# Fitting an antibody to a DP-EP family protein

A phenylalanine juts from a strand of the target, a DP-EP family protein from Alteromonadaceae, in a site it shares with valines, a tryptophan and charged loops. The binder is an antibody Fv, numbered sequentially along each chain. All structures and outcomes here are computed, and none has been confirmed by experiment.

Target: MTTTPPNYNYDVTVDANGAFTITPIDGAPDSPITVSVPNTTITYTLTDNTASNMVFVSPEISDDPNGDLTWQVTNNGKSIVITDSDASKEDHICVKLVAAFVSPDPQIKNDPL

Starting design: VH: QVQLQQSDAELVKPGASVKISCKASGYTFINLLTHWVKQKPEQGLEWIGYIFSDDDDSKYNEKFKGKATLTADKSSSTAYMQLNSLTSEDSAVYFCKMIIILYWGQGTTLTVSS VL: DIVMTQSQKFMSTSLGNRVSVTCKASQNILENVAWFQQKPGQSPKTLIYSTSLRDSGVPDRFTGSGSGTDFTLTINNVQSEDLAEYFCQQEQRSPKTFGGGTKLEIK

## The hydrophobic strand and the tryptophan patch

What comes of leucine in place of heavy-chain Phe29, which rests on target Asn17 and Phe101, plus isoleucine in place of heavy-chain Leu33, which meets target Val98?

Prediction: The variant is inferior by the score, so the start remains the current lead. Leu29 finds no steady partner and Ile33 only grazes Val98, suggesting that the smaller and differently branched side chains fit less snugly.

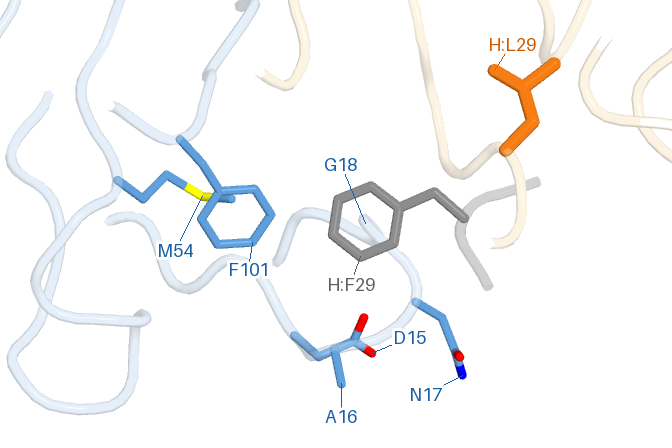
Leucine (orange) in place of heavy-chain Phe29 (gray), with target Asn17 and Phe101 (blue). Dashes in these pictures mark polar contacts in a single prediction; only those that persist from model to model count as bonds in the text.

What about asparagine in place of light-chain Asp55, which skims target Val102 and Ser103, with methionine in place of light-chain Gln92, which lies against target Thr70?

Prediction: The pair is computed to be favorable and becomes the current lead. Met92 settles against target Trp71, light-chain Asn32 gains a hydrogen bond to that tryptophan, and heavy-chain Ile30 pairs backbones with target Asn17. Flexible, nonpolar methionine plausibly suits the aromatic ring, though either swap could be responsible.

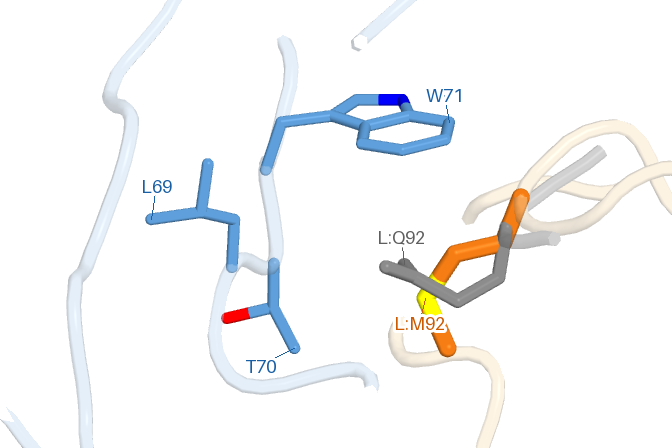
Methionine in place of light-chain Gln92, with target Thr70 and Trp71.

Heavy-chain Leu102 contacts target Ala100, while light-chain Leu30 brushes target Thr70, Trp71 and Gln72. How does a variant fare with proline in place of Leu102 and valine in place of Leu30?

Prediction: It is far inferior by the score and cannot be placed reliably on the target. Proline may distort CDR-H3, but its effect cannot be separated from valine's.

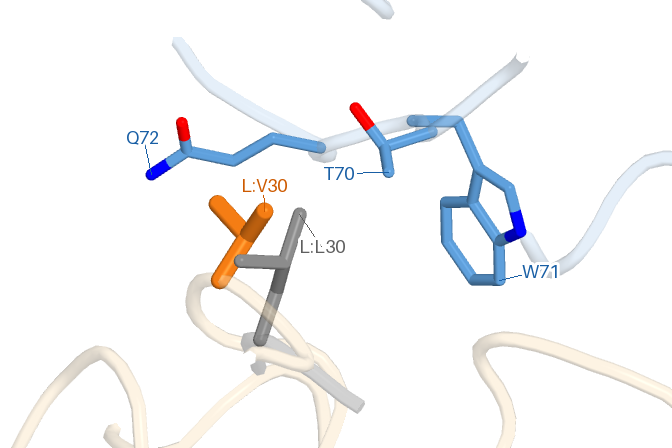
Valine in place of light-chain Leu30, with target Thr70, Trp71 and Gln72.

What happens with leucine in place of heavy-chain Ile101, which hardly reaches target Phe101?

Prediction: The swap is computed to be neutral and is not kept. Leucine's contact is just as faint, probably leaving little to distinguish the two isomers.

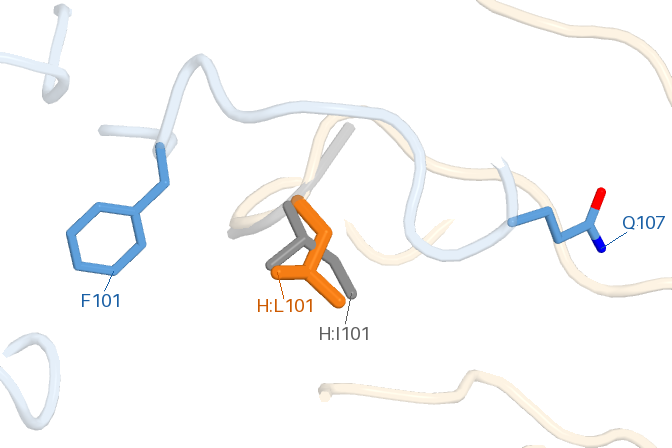
Leucine in place of heavy-chain Ile101, with target Phe101 and Gln107.

What about glycine in place of both heavy-chain Leu102, against target Ala100, and light-chain Leu30, at the fringe of target Trp71 and its neighbors?

Prediction: This is computed to be strongly unfavorable, with no dependable binding arrangement. Glycine removes packing surface and loosens loops, so one or both leucines may help hold the binder in shape.

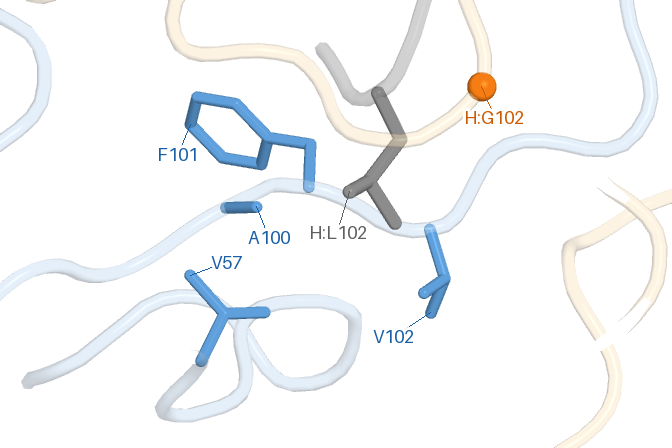
Glycine in place of heavy-chain Leu102, overlaid on the earlier design's pose, with target Val57 and Ala100.

## The charged loops and the rim

In the current lead, heavy-chain Tyr103 only grazes target Asp105. What follows from tryptophan in place of Tyr103?

Prediction: The variant is about level by the score, and tyrosine stays. The binder shifts and tryptophan makes no lasting contact, suggesting that neither ring contributes much directly.

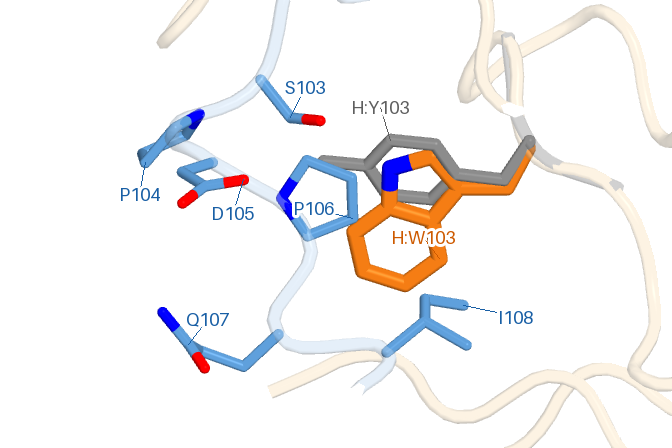
Tryptophan in place of heavy-chain Tyr103, with target Pro104 and Asp105.

Heavy-chain Phe52 lies across target Glu60, Lys96 and Val98, and light-chain Ser56 against target Val102, Ser103 and Pro104. What of arginine in place of Phe52 and tyrosine in place of Ser56?

Prediction: The pair is far inferior by the score. Tyr56 keeps serine's neighbors, while Arg52 trades broad packing for a salt bridge to Glu60, and light-chain Met92 loses target Trp71. Removing the ring and adding positive charge near Lys96 may be costly, though the bulky tyrosine could share the blame.

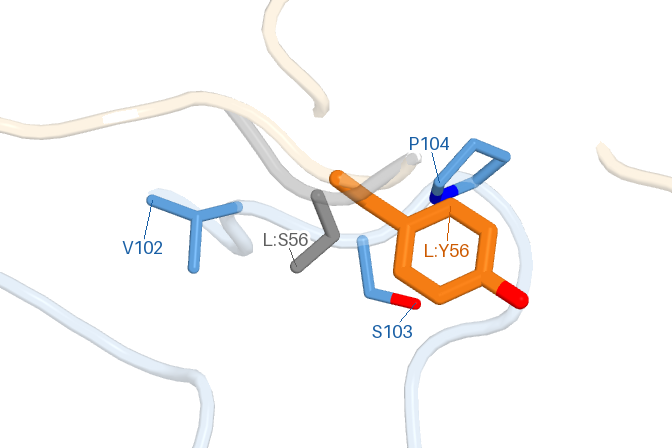
Tyrosine in place of light-chain Ser56, with target Val102, Ser103 and Pro104.

How does glutamine fare in place of light-chain Glu31, which hydrogen-bonds to target Gln72?

Prediction: Little changes by the score, and the current lead stands. Glutamine also bonds to Gln72, so this contact apparently needs no charge.

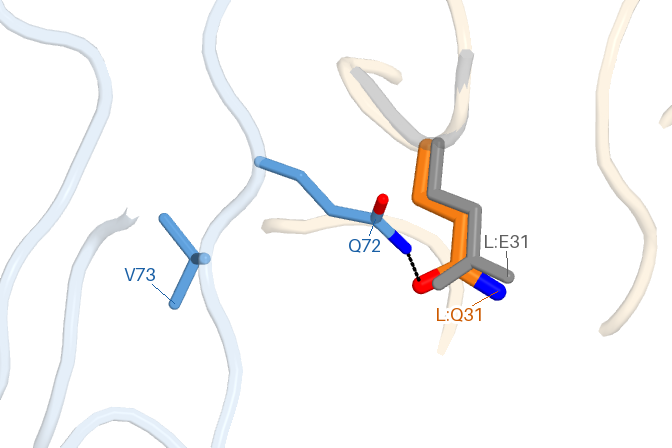
Glutamine in place of light-chain Glu31, with target Gln72 and Val73.

What about glycine in place of heavy-chain Asn31, which has no steady target partner, and leucine in place of light-chain Met92, which leans on target Trp71?

Prediction: The combination is computed to be strongly unfavorable, leaving the binder's placement uncertain. Glycine might slacken CDR-H1, or branched leucine might fit the tryptophan poorly, but there are no reliable contacts to decide between them.

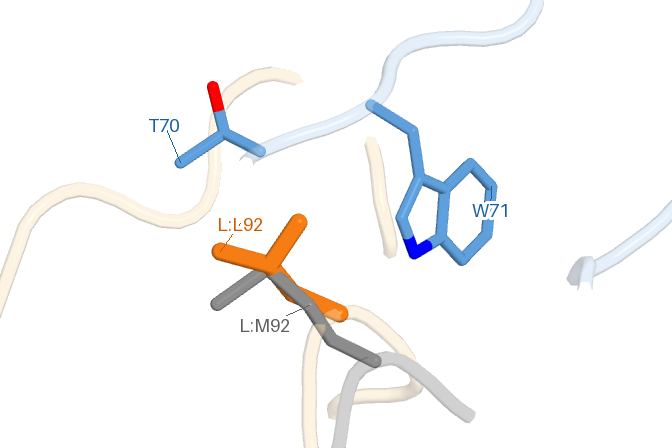
Leucine in place of light-chain Met92, with target Thr70 and Trp71.

## The valine patch and the light-chain loops

Heavy-chain Tyr50 touches target Glu60, and light-chain Tyr49, a framework residue, covers target Val55 and Val102. What does phenylalanine in place of each do?

Prediction: The variant is superior by the score, and both swaps are carried forward. Phe50 still meets Glu60, while Phe49 adds target Val57 to the other valines. Shedding a hydroxyl likely suits that nonpolar patch, although neither swap is tested alone.

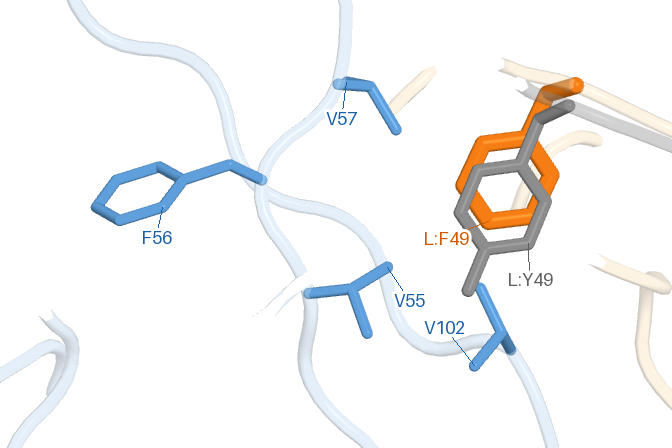
Phenylalanine in place of light-chain Tyr49, with target Val55, Val57 and Val102.

Light-chain Glu31 now both presses against target Gln72 and hydrogen-bonds to it. What does glutamine in place of Glu31 do in this setting?

Prediction: It is again computed to be neutral and is not adopted. Both contacts persist, presumably because the two side chains have similar reach.

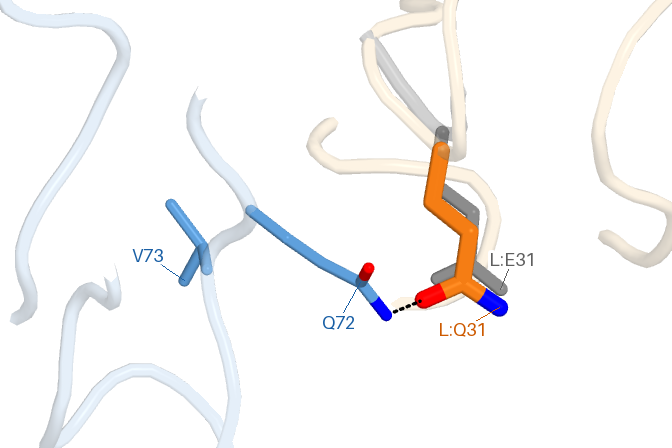
Glutamine in place of light-chain Glu31, beside target Gln72 and Val73.

What comes of asparagine in place of light-chain Thr51, a CDR-L2 residue without steady target contact?

Prediction: The swap is computed to be favorable and joins the current lead. Asn51 has no steady partner either. Elsewhere, heavy-chain Ile30 gains target Ala19 and light-chain Glu31 loses its hydrogen bond to target Gln72. These contacts do not explain the gain.

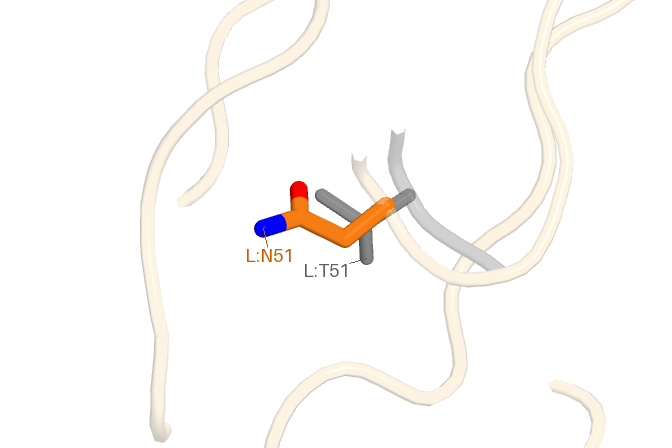
Asparagine in place of light-chain Thr51, with no target residue close enough to draw.

## CDR-H3 and the strand backbone

Heavy-chain Ile100 rests on target Phe101 and shares a backbone hydrogen bond with it, while heavy-chain Asp56 makes no lasting contact. What about proline in place of Ile100 and glycine in place of Asp56?

Prediction: The variant is inferior by the score. Gly56 stays unengaged, and Pro100 keeps both links to Phe101 while adding target Ala100, so the contacts offer no clear cause.

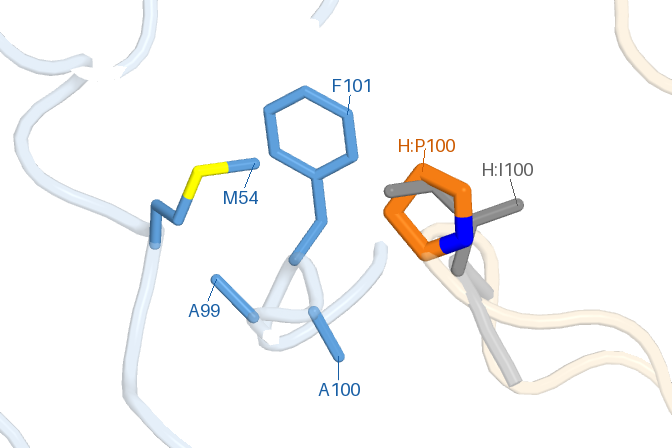
Proline in place of heavy-chain Ile100, with target Ala100 and Phe101.

What happens with phenylalanine in place of heavy-chain Ile101, which skims target Phe101, and arginine in place of light-chain Leu53, which sits against target Asn76?

Prediction: The pair is computed to be unfavorable. The two phenylalanines meet and Arg53 hydrogen-bonds to Asn76, but the binder shifts. Light-chain Asn32 and Arg93 lose their bonds to the backbones of target Trp71 and Gly67, respectively. The larger side chains may gain local contacts at the expense of the overall fit.

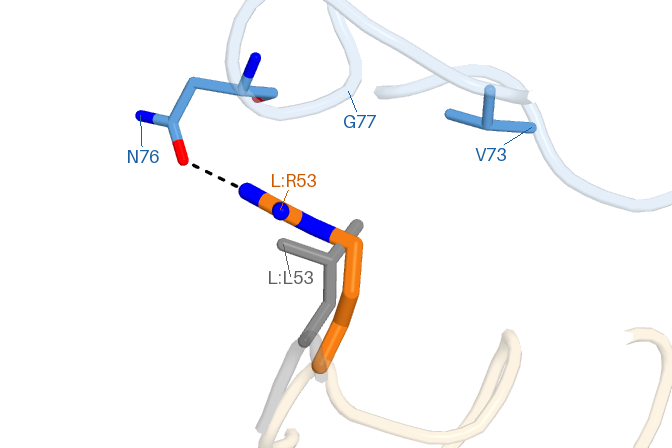
Arginine in place of light-chain Leu53, with target Val73, Asn76 and Gly77.

How does proline alone fare in place of heavy-chain Ile100, the packing and backbone partner of target Phe101?

Prediction: It is inferior by the score, so proline is enough to cause a setback. It again keeps Phe101 and adds target Ala100, while light-chain Ser56 loses its bond to the backbone of target Ser103. Proline's rigid ring may constrain CDR-H3 awkwardly.

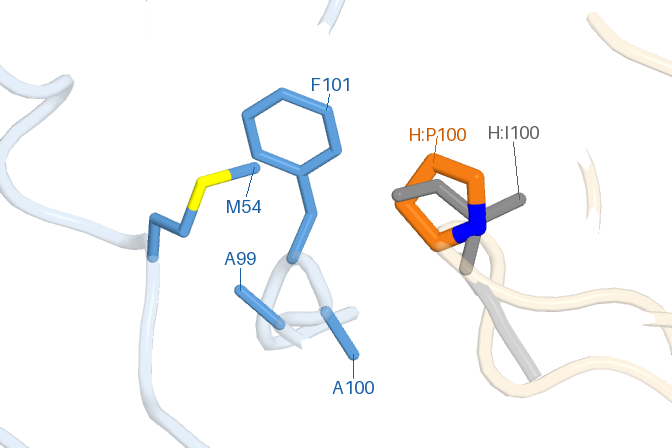
Proline in place of heavy-chain Ile100, with target Met54, Ala100 and Phe101.

## The whole interface

The best design carries heavy-chain Phe50 and light-chain Phe49, Asn51, Asn55 and Met92. It is far superior to the start by the score, with a moderately confident predicted interface.

Final design: VH: QVQLQQSDAELVKPGASVKISCKASGYTFINLLTHWVKQKPEQGLEWIGFIFSDDDDSKYNEKFKGKATLTADKSSSTAYMQLNSLTSEDSAVYFCKMIIILYWGQGTTLTVSS VL: DIVMTQSQKFMSTSLGNRVSVTCKASQNILENVAWFQQKPGQSPKTLIFSNSLRNSGVPDRFTGSGSGTDFTLTINNVQSEDLAEYFCQQEMRSPKTFGGGTKLEIK

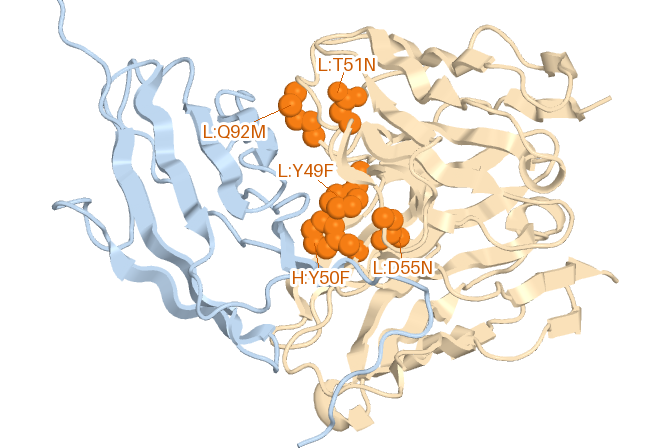
The final complex, with the target pale blue, the binder pale orange and side chains that differ from the start as orange spheres.

The predictions favor hydrophobic cover along the target strand from Val98 to Val102. Heavy-chain Leu33 and Phe52 meet Val98, heavy-chain Leu102 meets Ala100, and heavy-chain Phe29 and Ile100 meet Phe101, with Ile100 also pairing backbones. On the light chain, they favor a nonpolar ring at 49 over the target's valines and methionine at 92 against target Trp71, though each arrives with a second swap. Asparagine at light-chain 51 is favored for reasons that remain unclear.

Complementary charges border this core: heavy-chain Asp55 and Asp57 face target Lys96, and light-chain Lys96 faces target Glu60. Light-chain 31 and heavy-chain 101 and 103 tolerate similar side chains.

The predictions argue against proline at heavy-chain 100. From paired swaps, they also urge caution about replacing heavy-chain Phe29, Phe52 or Leu102 or light-chain Leu30, putting glycine in the binding loops, and adding bulk that gains new contacts while breaking bonds to the target's backbone.